Q: The target is a lipopolysaccharide kinase of the Kdo/WaaP family from Gammaproteobacteria, possibly one domain of it: MKHYIAEKWRDILVFNDLDSYEKVWALKADWFEEPNYRRGGWSGVSRVELKLPLGGSVGVFLKRQEDHVTRTLGHPIKGFSTFAREFNVIRAFQQHNIPSLEVVFFEQWKQDGHQRAFIMTEELSGYAPLSSEDYRMGSALLANEQQKTALFEKLAELLHSMHKHKFQHNCLYPKHVFAKQLATGGVDLRVIDLEKVKKVLTKKQAMYRDLDTLLRHAKTWSDEDKLAFYKTYQGESYLSSASKRLWNKLNKK

The starting design is a 65-residue minibinder: MRRVDYENIKEENLSPEEFRENLKKLARKLGLDADASEAEILEQLEEKGVVKKDKDGNYTLKAFE

The two are predicted to dock like this:
């Protein structure tokens, strides 16, 4: 796909005169982060404020790139951008009700021999990554077993939403899982950084890879915390022989 | 689920005139009757699926319901 505008966002984009890729591309380069220059091209991230017709505003993130794959022009490789890959996975996750980002506007095109793309996504306001100080074990948000159990249950639910469809995140570090405390007393989780997601042959393959990455990088989790999460994922208060064998593989490293 | 997304909105009060001008601007861009009354523009926007009336009779954007 080379063009996508989310239907719910269309009228907001129209109101802001940002329903054309030319106008989005021309937005001021107030980089949220320093542009990344590699592969003979560049990419950058900006925060954009969209005015709402009935008053107020909402923030979105705009990622723009030019020639991110030009380093390999010696191959008959199709013009594959990292944003096009990320876009396709976000859409697949949305179709399967896997909590992630919402795409507002995506476009890719060629202009004057350059390949250009952007992806505009909603801002995850009030979320913080699981690698943040707010989500360290022992923080105010994870001070007791009830709080830990609530997080583990939602995290297991998120991972199952991917793995039951044989999606392997392939980059499931704690920094790529975002959490928000709900006024109703629960936690909402979103997963990001989807450009390396792939569909694999079995649920078990996806589970093993993603759990291995997550648990190895959960720096503030005790061995007891990691085991408790694993039991929550498996739905087993006492591990079956198969689940225990798999845990021993995960824990050996 | 979408109730969490309402917290992403920075609220801003519009003057009555700013509100009317926003509605006229949006109506024009959507090919609606921008010369109609404010109430008629809101009804057109509701029929188009742009806004939704809540239980108190106030309009909100359907995108963030």
């Amino acid at each position: 796909m080379k063009h996508y505008i989310a239907e719910k966002w269309r009228d907001i984009l129209v109101f802001n005169d940002l329903d054309s890729y030319e106008k989005v591309w021309a937005l001021k380069a107030d980089w949220f982060e320093e542009p990344n220059y590699r592969r003979g091209g560049w990419s950058g991230v900006s925060r954009v404020e969209l005015k709402l017709p009935l008053g107020g505003s909402v923030g979105v993130f705009l990622k723009r790139q030019e020639d991110h794959v030009t380093r390999t022009l010696g191959h008959p490789i199709k013009g594959f951008s990292t944003f096009a890959r990320e876009f396709n996975v976000i859409r697949a996750f949305q179709q399967h009700n896997i909590p992630s980002l919402e795409v507002v506007f995506f476009e890719q095109w060629k202009q004057d021999g350059h390949q250009r793309a952007f992806i505009m996504t909603e801002e995850l306001s009030g979320y913080a990554p699981l690698s943040s100080e707010d989500y360290r074990m022992g923080s105010a948000l994870l001070a007791n077993e009830q709080q830990k159990t609530a997080l583990f249950e939602k995290l297991a639910e998120l991972l199952h939403s991917m793995h039951k469809h044989k999606f392997q995140h392939n980059c499931l570090y704690p920094k790529h899982v975002f959490a928000k405390q709900l006024a109703t007393g629960g936690v909402d989780l979103r997963v990001i950084d989807l450009e390396k997601v792939k569909k694999v042959l079995t649920k078990k393959q996806a589970m093993y890879r993603d759990l291995d990455t997550l648990l190895r990088h959960a720096k503030t989790w005790s061995d007891e915390d990691k085991l408790a999460f694993y039991k929550t994922y498996q739905g087993e208060s006492y591990l079956s022989s198969a689940s225990k064998r798999l845990w021993n593989k995960l824990n050996k490293k | 689920m979408r109730r969490v997304d309402y917290e992403n909105i920075k609220e801003e009060n519009l003057s009555p005139e700013e509100f009317r001008e926003n509605l006229k601007k949006l109506a024009r861009k959507l090919g609606l009757d921008a010369d109609a009354s404010e109430a008629e523009i809101l009804e057109q926007l509701e029929e188009k699926g742009v806004v939704k009336k809540d239980k108190d009779g106030n309009y909100t954007l359907k995108a963030f319901e």

How does it sit?

A: All structures and outcomes here are computed predictions, not measurements. The binder's first helix lays N22, K25, L26 and K29 against target F15, with K29 forming a salt bridge to target D17. Binder I9, L14, F19, L61 and F64 gather around the target's L52–G55 stretch. In the binder's opening loop, E7 pairs with target K180, N8 hydrogen-bonds to the backbone of target E123, and K10 makes a backbone hydrogen bond with target S57.

Q: What happens with the mutations L26P and F64M?

A: The design underperforms badly in silico, and no reliable pose emerges. Helical L26 rests on target F15 and P53, while loop residue F64 covers target W9, I12, L52 and V58. Proline tends to break helices and methionine lacks the broad aromatic ring, so either could be responsible.

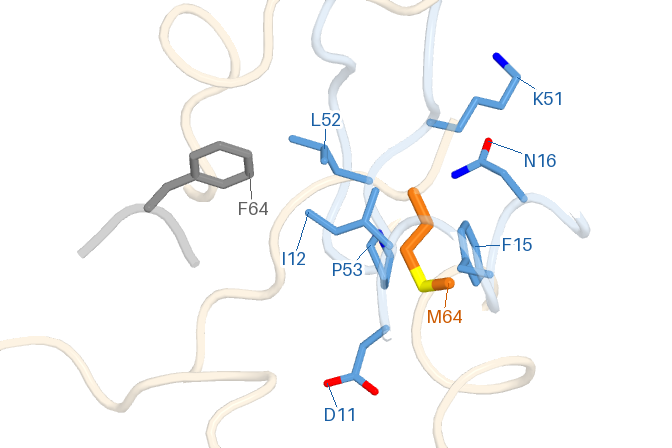
F64M is overlaid on the starting pose near target I12, F15 and L52, with old side chains gray, new ones orange and target residues blue. Throughout, dashed lines are the polar contacts of just the one model drawn; a bond that most other predictions lack is treated as absent in the text.

Q: And N22V with K29R?

A: This pair also underperforms by a wide margin, leaving the placement uncertain. Valine cannot reproduce N22's side-chain hydrogen bond to the backbone of target P53. Arginine keeps the charge facing target D17, but may fit differently against target V14 and F15.

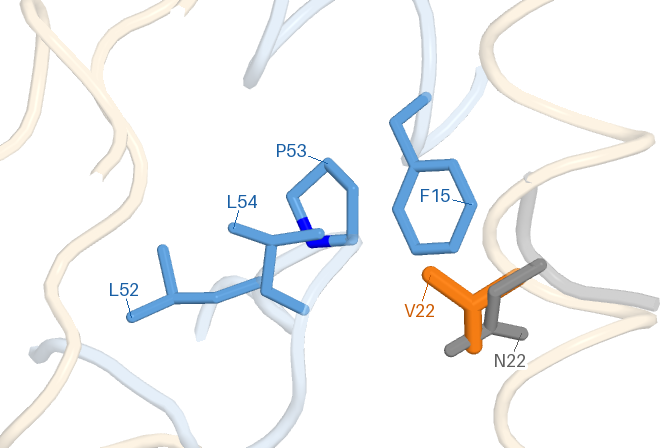
N22V is overlaid on the starting pose beside target F15 and P53.

Q: How do L26R and K29E fare?

A: They underperform severely, with no dependable pose. Arginine brings a charge to the nonpolar spot by target F15 and P53, and glutamate puts an acid where lysine pairs with target D17. Both look unfavorable, though their effects cannot be separated.

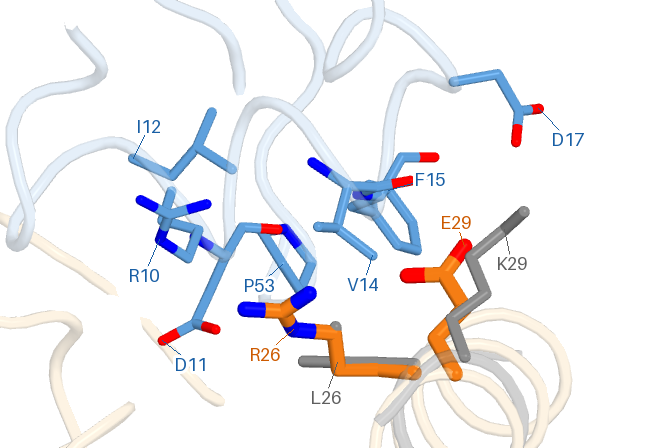
L26R and K29E are overlaid on the starting pose near target F15, D17 and P53.

Q: What about E11L and A39E?

A: The design falls far behind in silico and cannot be placed with confidence. Loop residue E11 only grazes target G56, and A39, in the second helix, has no lasting contact. The contacts don't explain the drop.

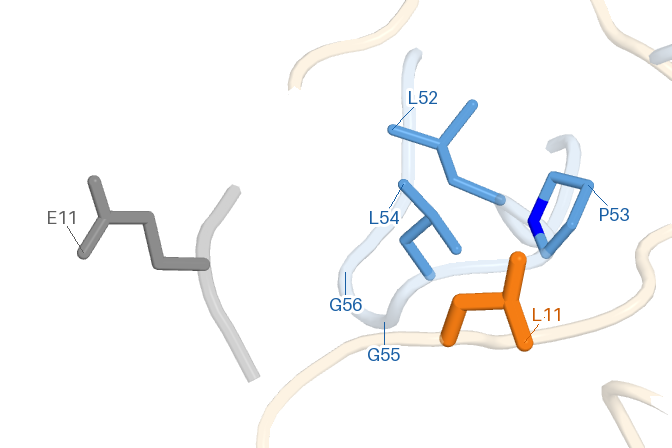
E11L is overlaid on the starting pose beside target G55 and G56.

Q: What do I9V and F19Y do?

A: Together they outperform the start in silico and become the working design. The smaller V9 still rests on target L52, and Y19, in the first helix, keeps its ring on target L54 while adding a hydroxyl. Binder L14 now reaches target L54 too. Closer packing around this target loop may account for the gain, but neither mutation can be credited alone.

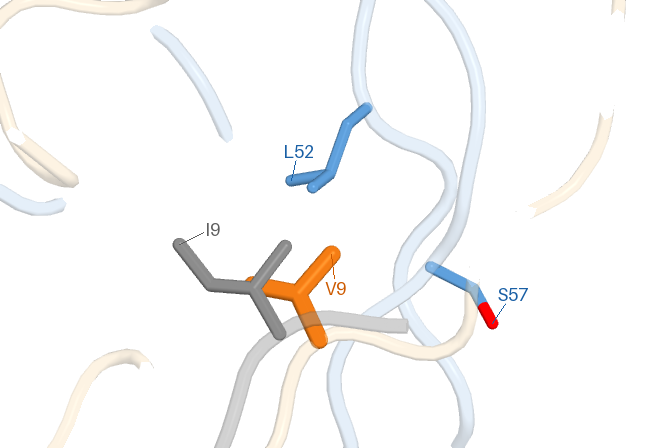
I9V is shown with target L52 and S57.

Q: How do L23Y and L26M compare with that?

A: They underperform the working design. In the first helix, Y23 settles on target L54, which leucine only brushed, and M26 trades target P53 for D11 and V14 while keeping F15. Binder E12 gains a salt bridge to target K51, and binder V51 meets target L54. However, binder N22 loses its hydrogen bond to target P53, L14 leaves target L54, and V4 leaves target K8. The new contacts apparently don't make up for the old ones.

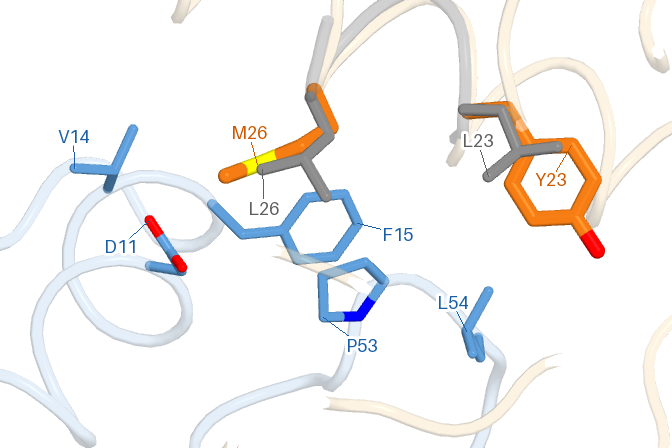
L26M and L23Y are shown with target D11, V14, F15, P53 and L54.

Q: What comes of N8Y and V9W?

A: In silico they underperform, and the pose moves. Y8 exchanges the hydrogen bond to target E123 for one to the backbone of target G59, lying against target V58 and S125. W9 only skims target L52, where valine sat firmly, and binder E7 loses its salt bridge to target K180. The two large rings may be too bulky for the loop's original seat.

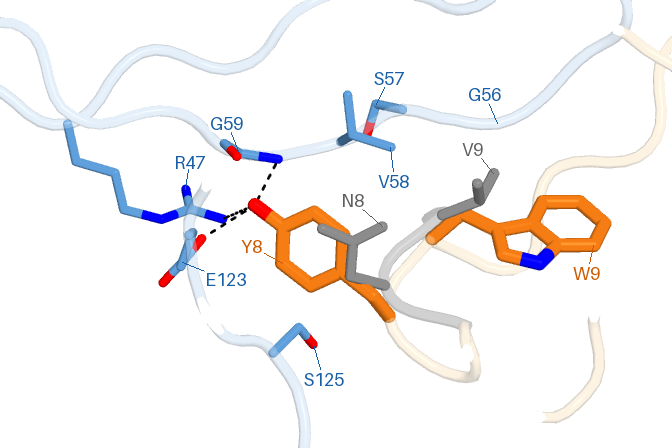
N8Y and V9W are shown with target S57, V58, G59, E123 and S125.

Q: And L23K with K25L?

A: This design underperforms heavily and has no trustworthy pose. L23 is marginal to target L54, but K25 both lies on target F15 and hydrogen-bonds to its backbone. Leucine has no amine for that bond, and lysine at 23 might also disturb the binder's own packing.

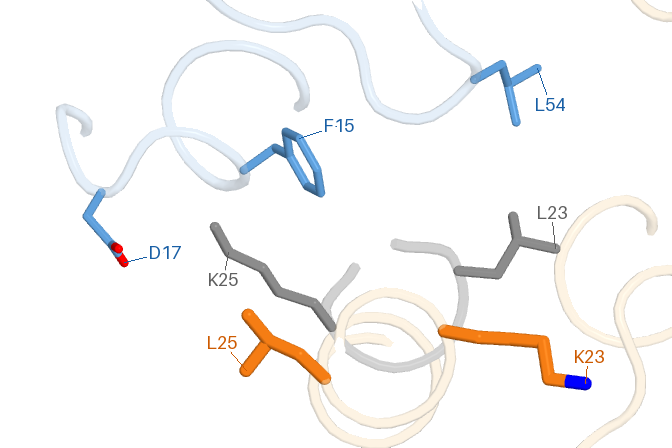
K25L and L23K are overlaid on the working design's pose near target F15, D17 and L54.

Q: What is the result of V4Y and N8M?

A: The pair underperforms in silico, with the binder repositioned. Position 4, in the opening loop, leaves target K8 for target L101, F178 and I192. M8 bonds through its backbone to target S125, and the bond to target E123 is gone. Binder V9 comes off target L52, E7 parts from target K180, and R3 approaches the like-charged target K63. The tyrosine's new hydrophobic site seems not to repay those costs.

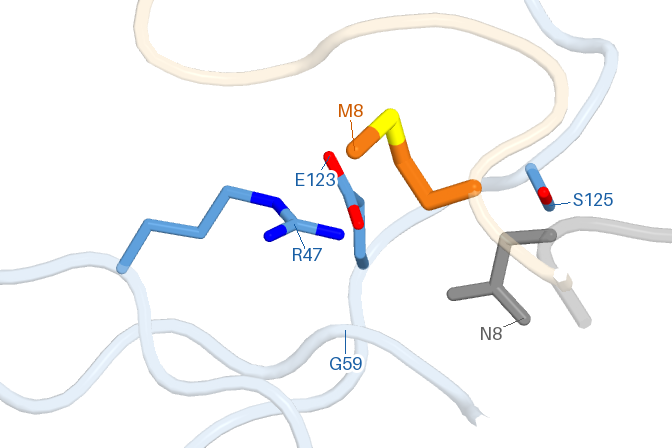
N8M is shown near target E123 and S125, with the earlier binder overlaid on the new pose.

Q: What about K10A and F64Y?

A: They underperform by a large margin, and the pose is unresolved. K10 bonds to target S57 through its backbone, which alanine could also do, so any cost there presumably comes from losing the long, charged side chain. Y64 brings a hydroxyl toward nonpolar target I12 and L52, where it may lack a partner.

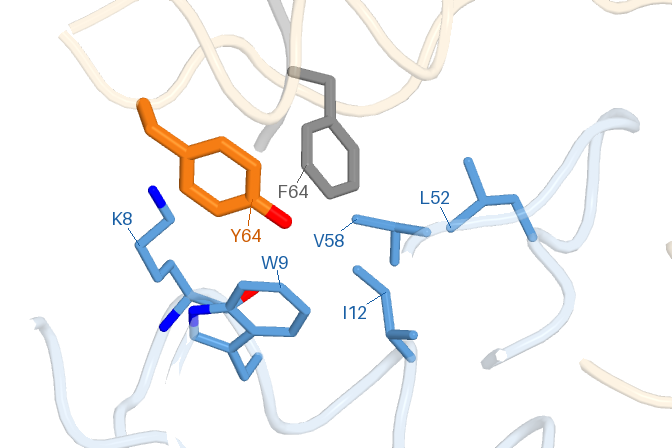
F64Y is overlaid on the working design's pose among target W9, I12, L52 and V58.

Q: How do D5T and L26V turn out?

A: The design underperforms sharply in silico. In the working design, loop residue D5 forms a salt bridge with target K180, whereas neutral threonine finds no stable partner. V26 still touches target F15 and P53, but valine is shorter and less suited to a helix. Binder V4 and L14 also slip off target K8 and L54, respectively. The lost charge pair and the altered helix could both contribute.

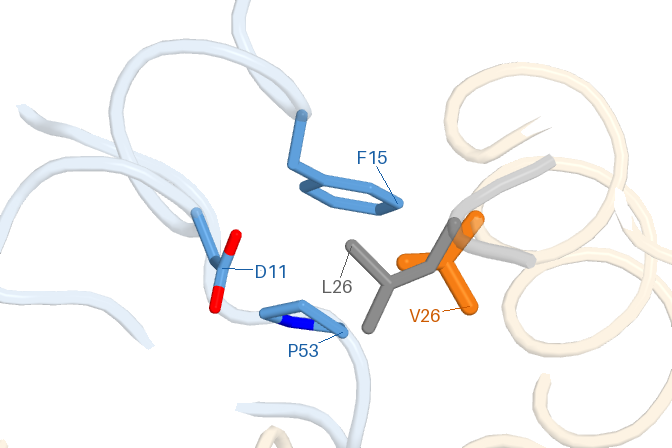
L26V is shown with target D11, F15 and P53.

Q: What happens with N8Q and V9L?

A: These underperform the working design, and the pose shifts. Each side chain grows by just one carbon, yet Q8 loses target E123 and S125, and L9 leaves target L52 to brush S57. Binder Y6 reaches target E123, but the salt bridge from E7 to target K180 breaks. Length and branching appear to matter in this loop even when the chemistry is similar.

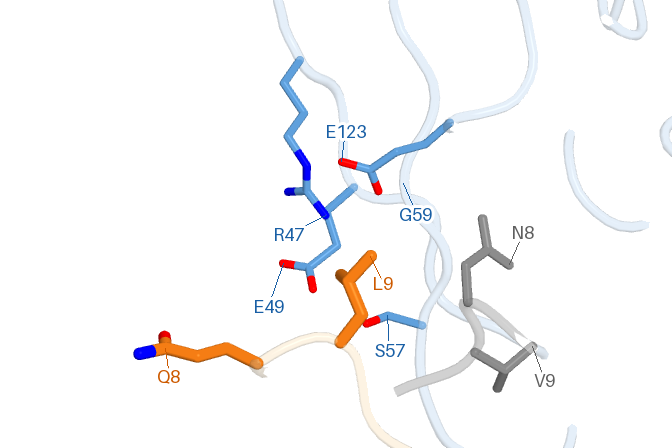
V9L and N8Q are shown near target S57, G59 and E123, with the earlier binder overlaid on the new pose.

Q: And E11L together with K29E?

A: The combination underperforms drastically, with no credible pose. E29 again replaces the salt bridge to target D17 with likely repulsion, while L11 replaces a polar residue at the fringe of target G56. Both have appeared in earlier designs that fell far behind, but never alone.

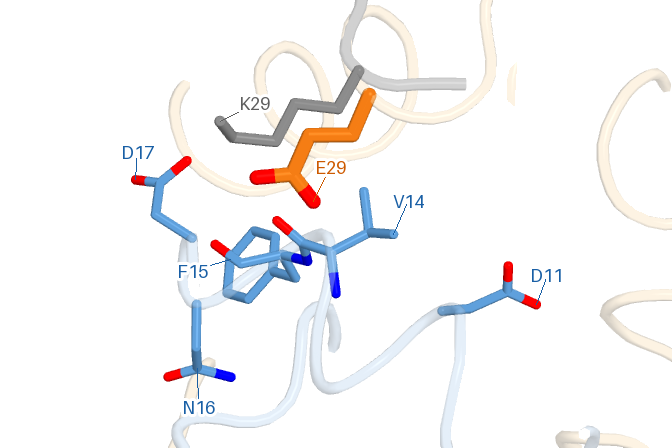
K29E is overlaid on the working design's pose beside target V14, F15 and D17.

Q: What do E11Q and R20L give?

A: This design outperforms in silico and takes over as the working design. Q11 grazes target G56 just as glutamate does, staying polar without the charge, and position 20 in the first helix remains clear of the target. Binder E12 gains a salt bridge to target K51, while V4 and L14 lose target K8 and L54. The benefit may be indirect, perhaps through how the loop presents E12.

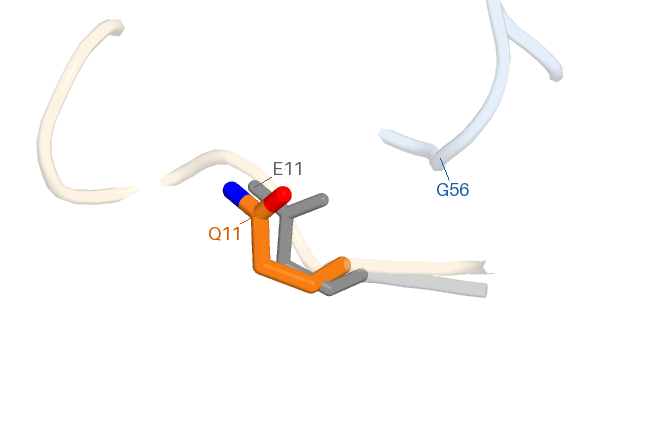
E11Q is shown beside target G56.

Q: How about E12I and L14V?

A: They underperform greatly in silico. Isoleucine cannot form the salt bridge to target K51 and only skims target G56 and S57. The shorter V14 hardly reaches target G55, where leucine packs. Binder F64 gains target V58, but the loop's looser hold probably outweighs that.

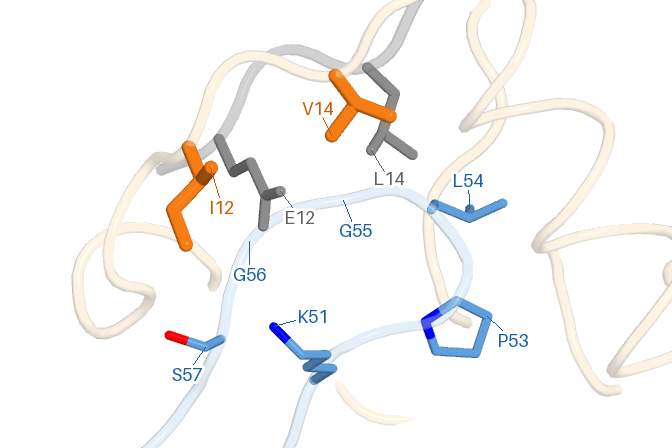
E12I and L14V are shown with target K51, G55, G56 and S57.

Q: What do V4I and N13K do?

A: The pair outperforms the working design in silico, and both mutations are kept. V4 has no lasting contact by this point, whereas the slightly larger isoleucine rests on target W9. Loop position 13 stays off the target as either asparagine or lysine. The new hydrophobic contact is a plausible cause, though an indirect effect of K13 cannot be excluded.

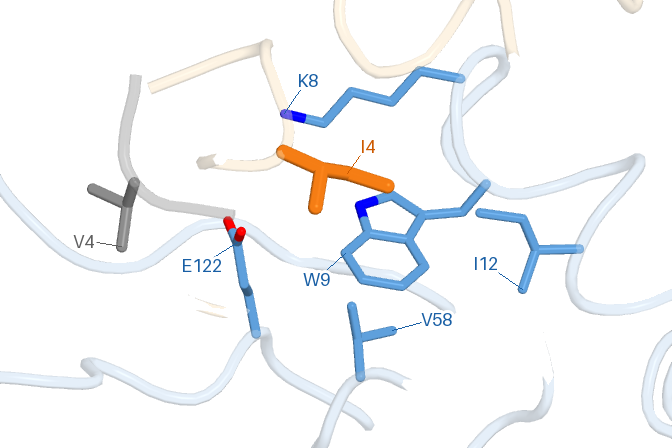
V4I is shown near target K8, W9 and I12, with the earlier binder overlaid on the new pose.

Q: Which design is best overall?

A: That last one, which carries V4I, I9V, E11Q, N13K, F19Y and R20L. It far outperforms the start in silico, and its interface is predicted with confidence.

Its sequence is: MRRIDYENVKQEKLSPEEYLENLKKLARKLGLDADASEAEILEQLEEKGVVKKDKDGNYTLKAFE

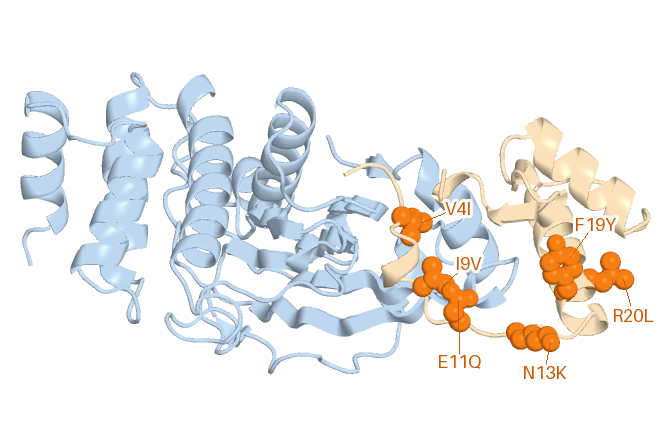
The final complex shows the target in pale blue, the binder in pale orange, and side chains that differ from the start as orange spheres.

Q: So what does this target want from a binder?

A: The predictions favor a nonpolar cover over target F15 and L52–L54, edged with polar contacts. Against target F15, that means binder L26 flanked by N22 and K25, which hydrogen-bond to the target backbone, and by K29, which pairs with target D17. Around target L52–L54, they favor a compact, branched residue at binder position 9, an aromatic at 19, leucines at 14 and 61, and phenylalanine at 64. Isoleucine at 4 suits target W9.

Along the binder's opening loop, they favor a short amide at 8 and a polar residue at 11. Charges should complement the target: binder D5 and E7 near target K180, E12 with target K51, and K10 with target E49 while its backbone bonds to target S57.

The predictions disfavor larger side chains at binder positions 8 and 9, an acid at 29, proline or a charge at 26, and the removal of salt bridges or backbone-directed hydrogen bonds. Since the mutations all come in pairs, each single-position preference remains an inference.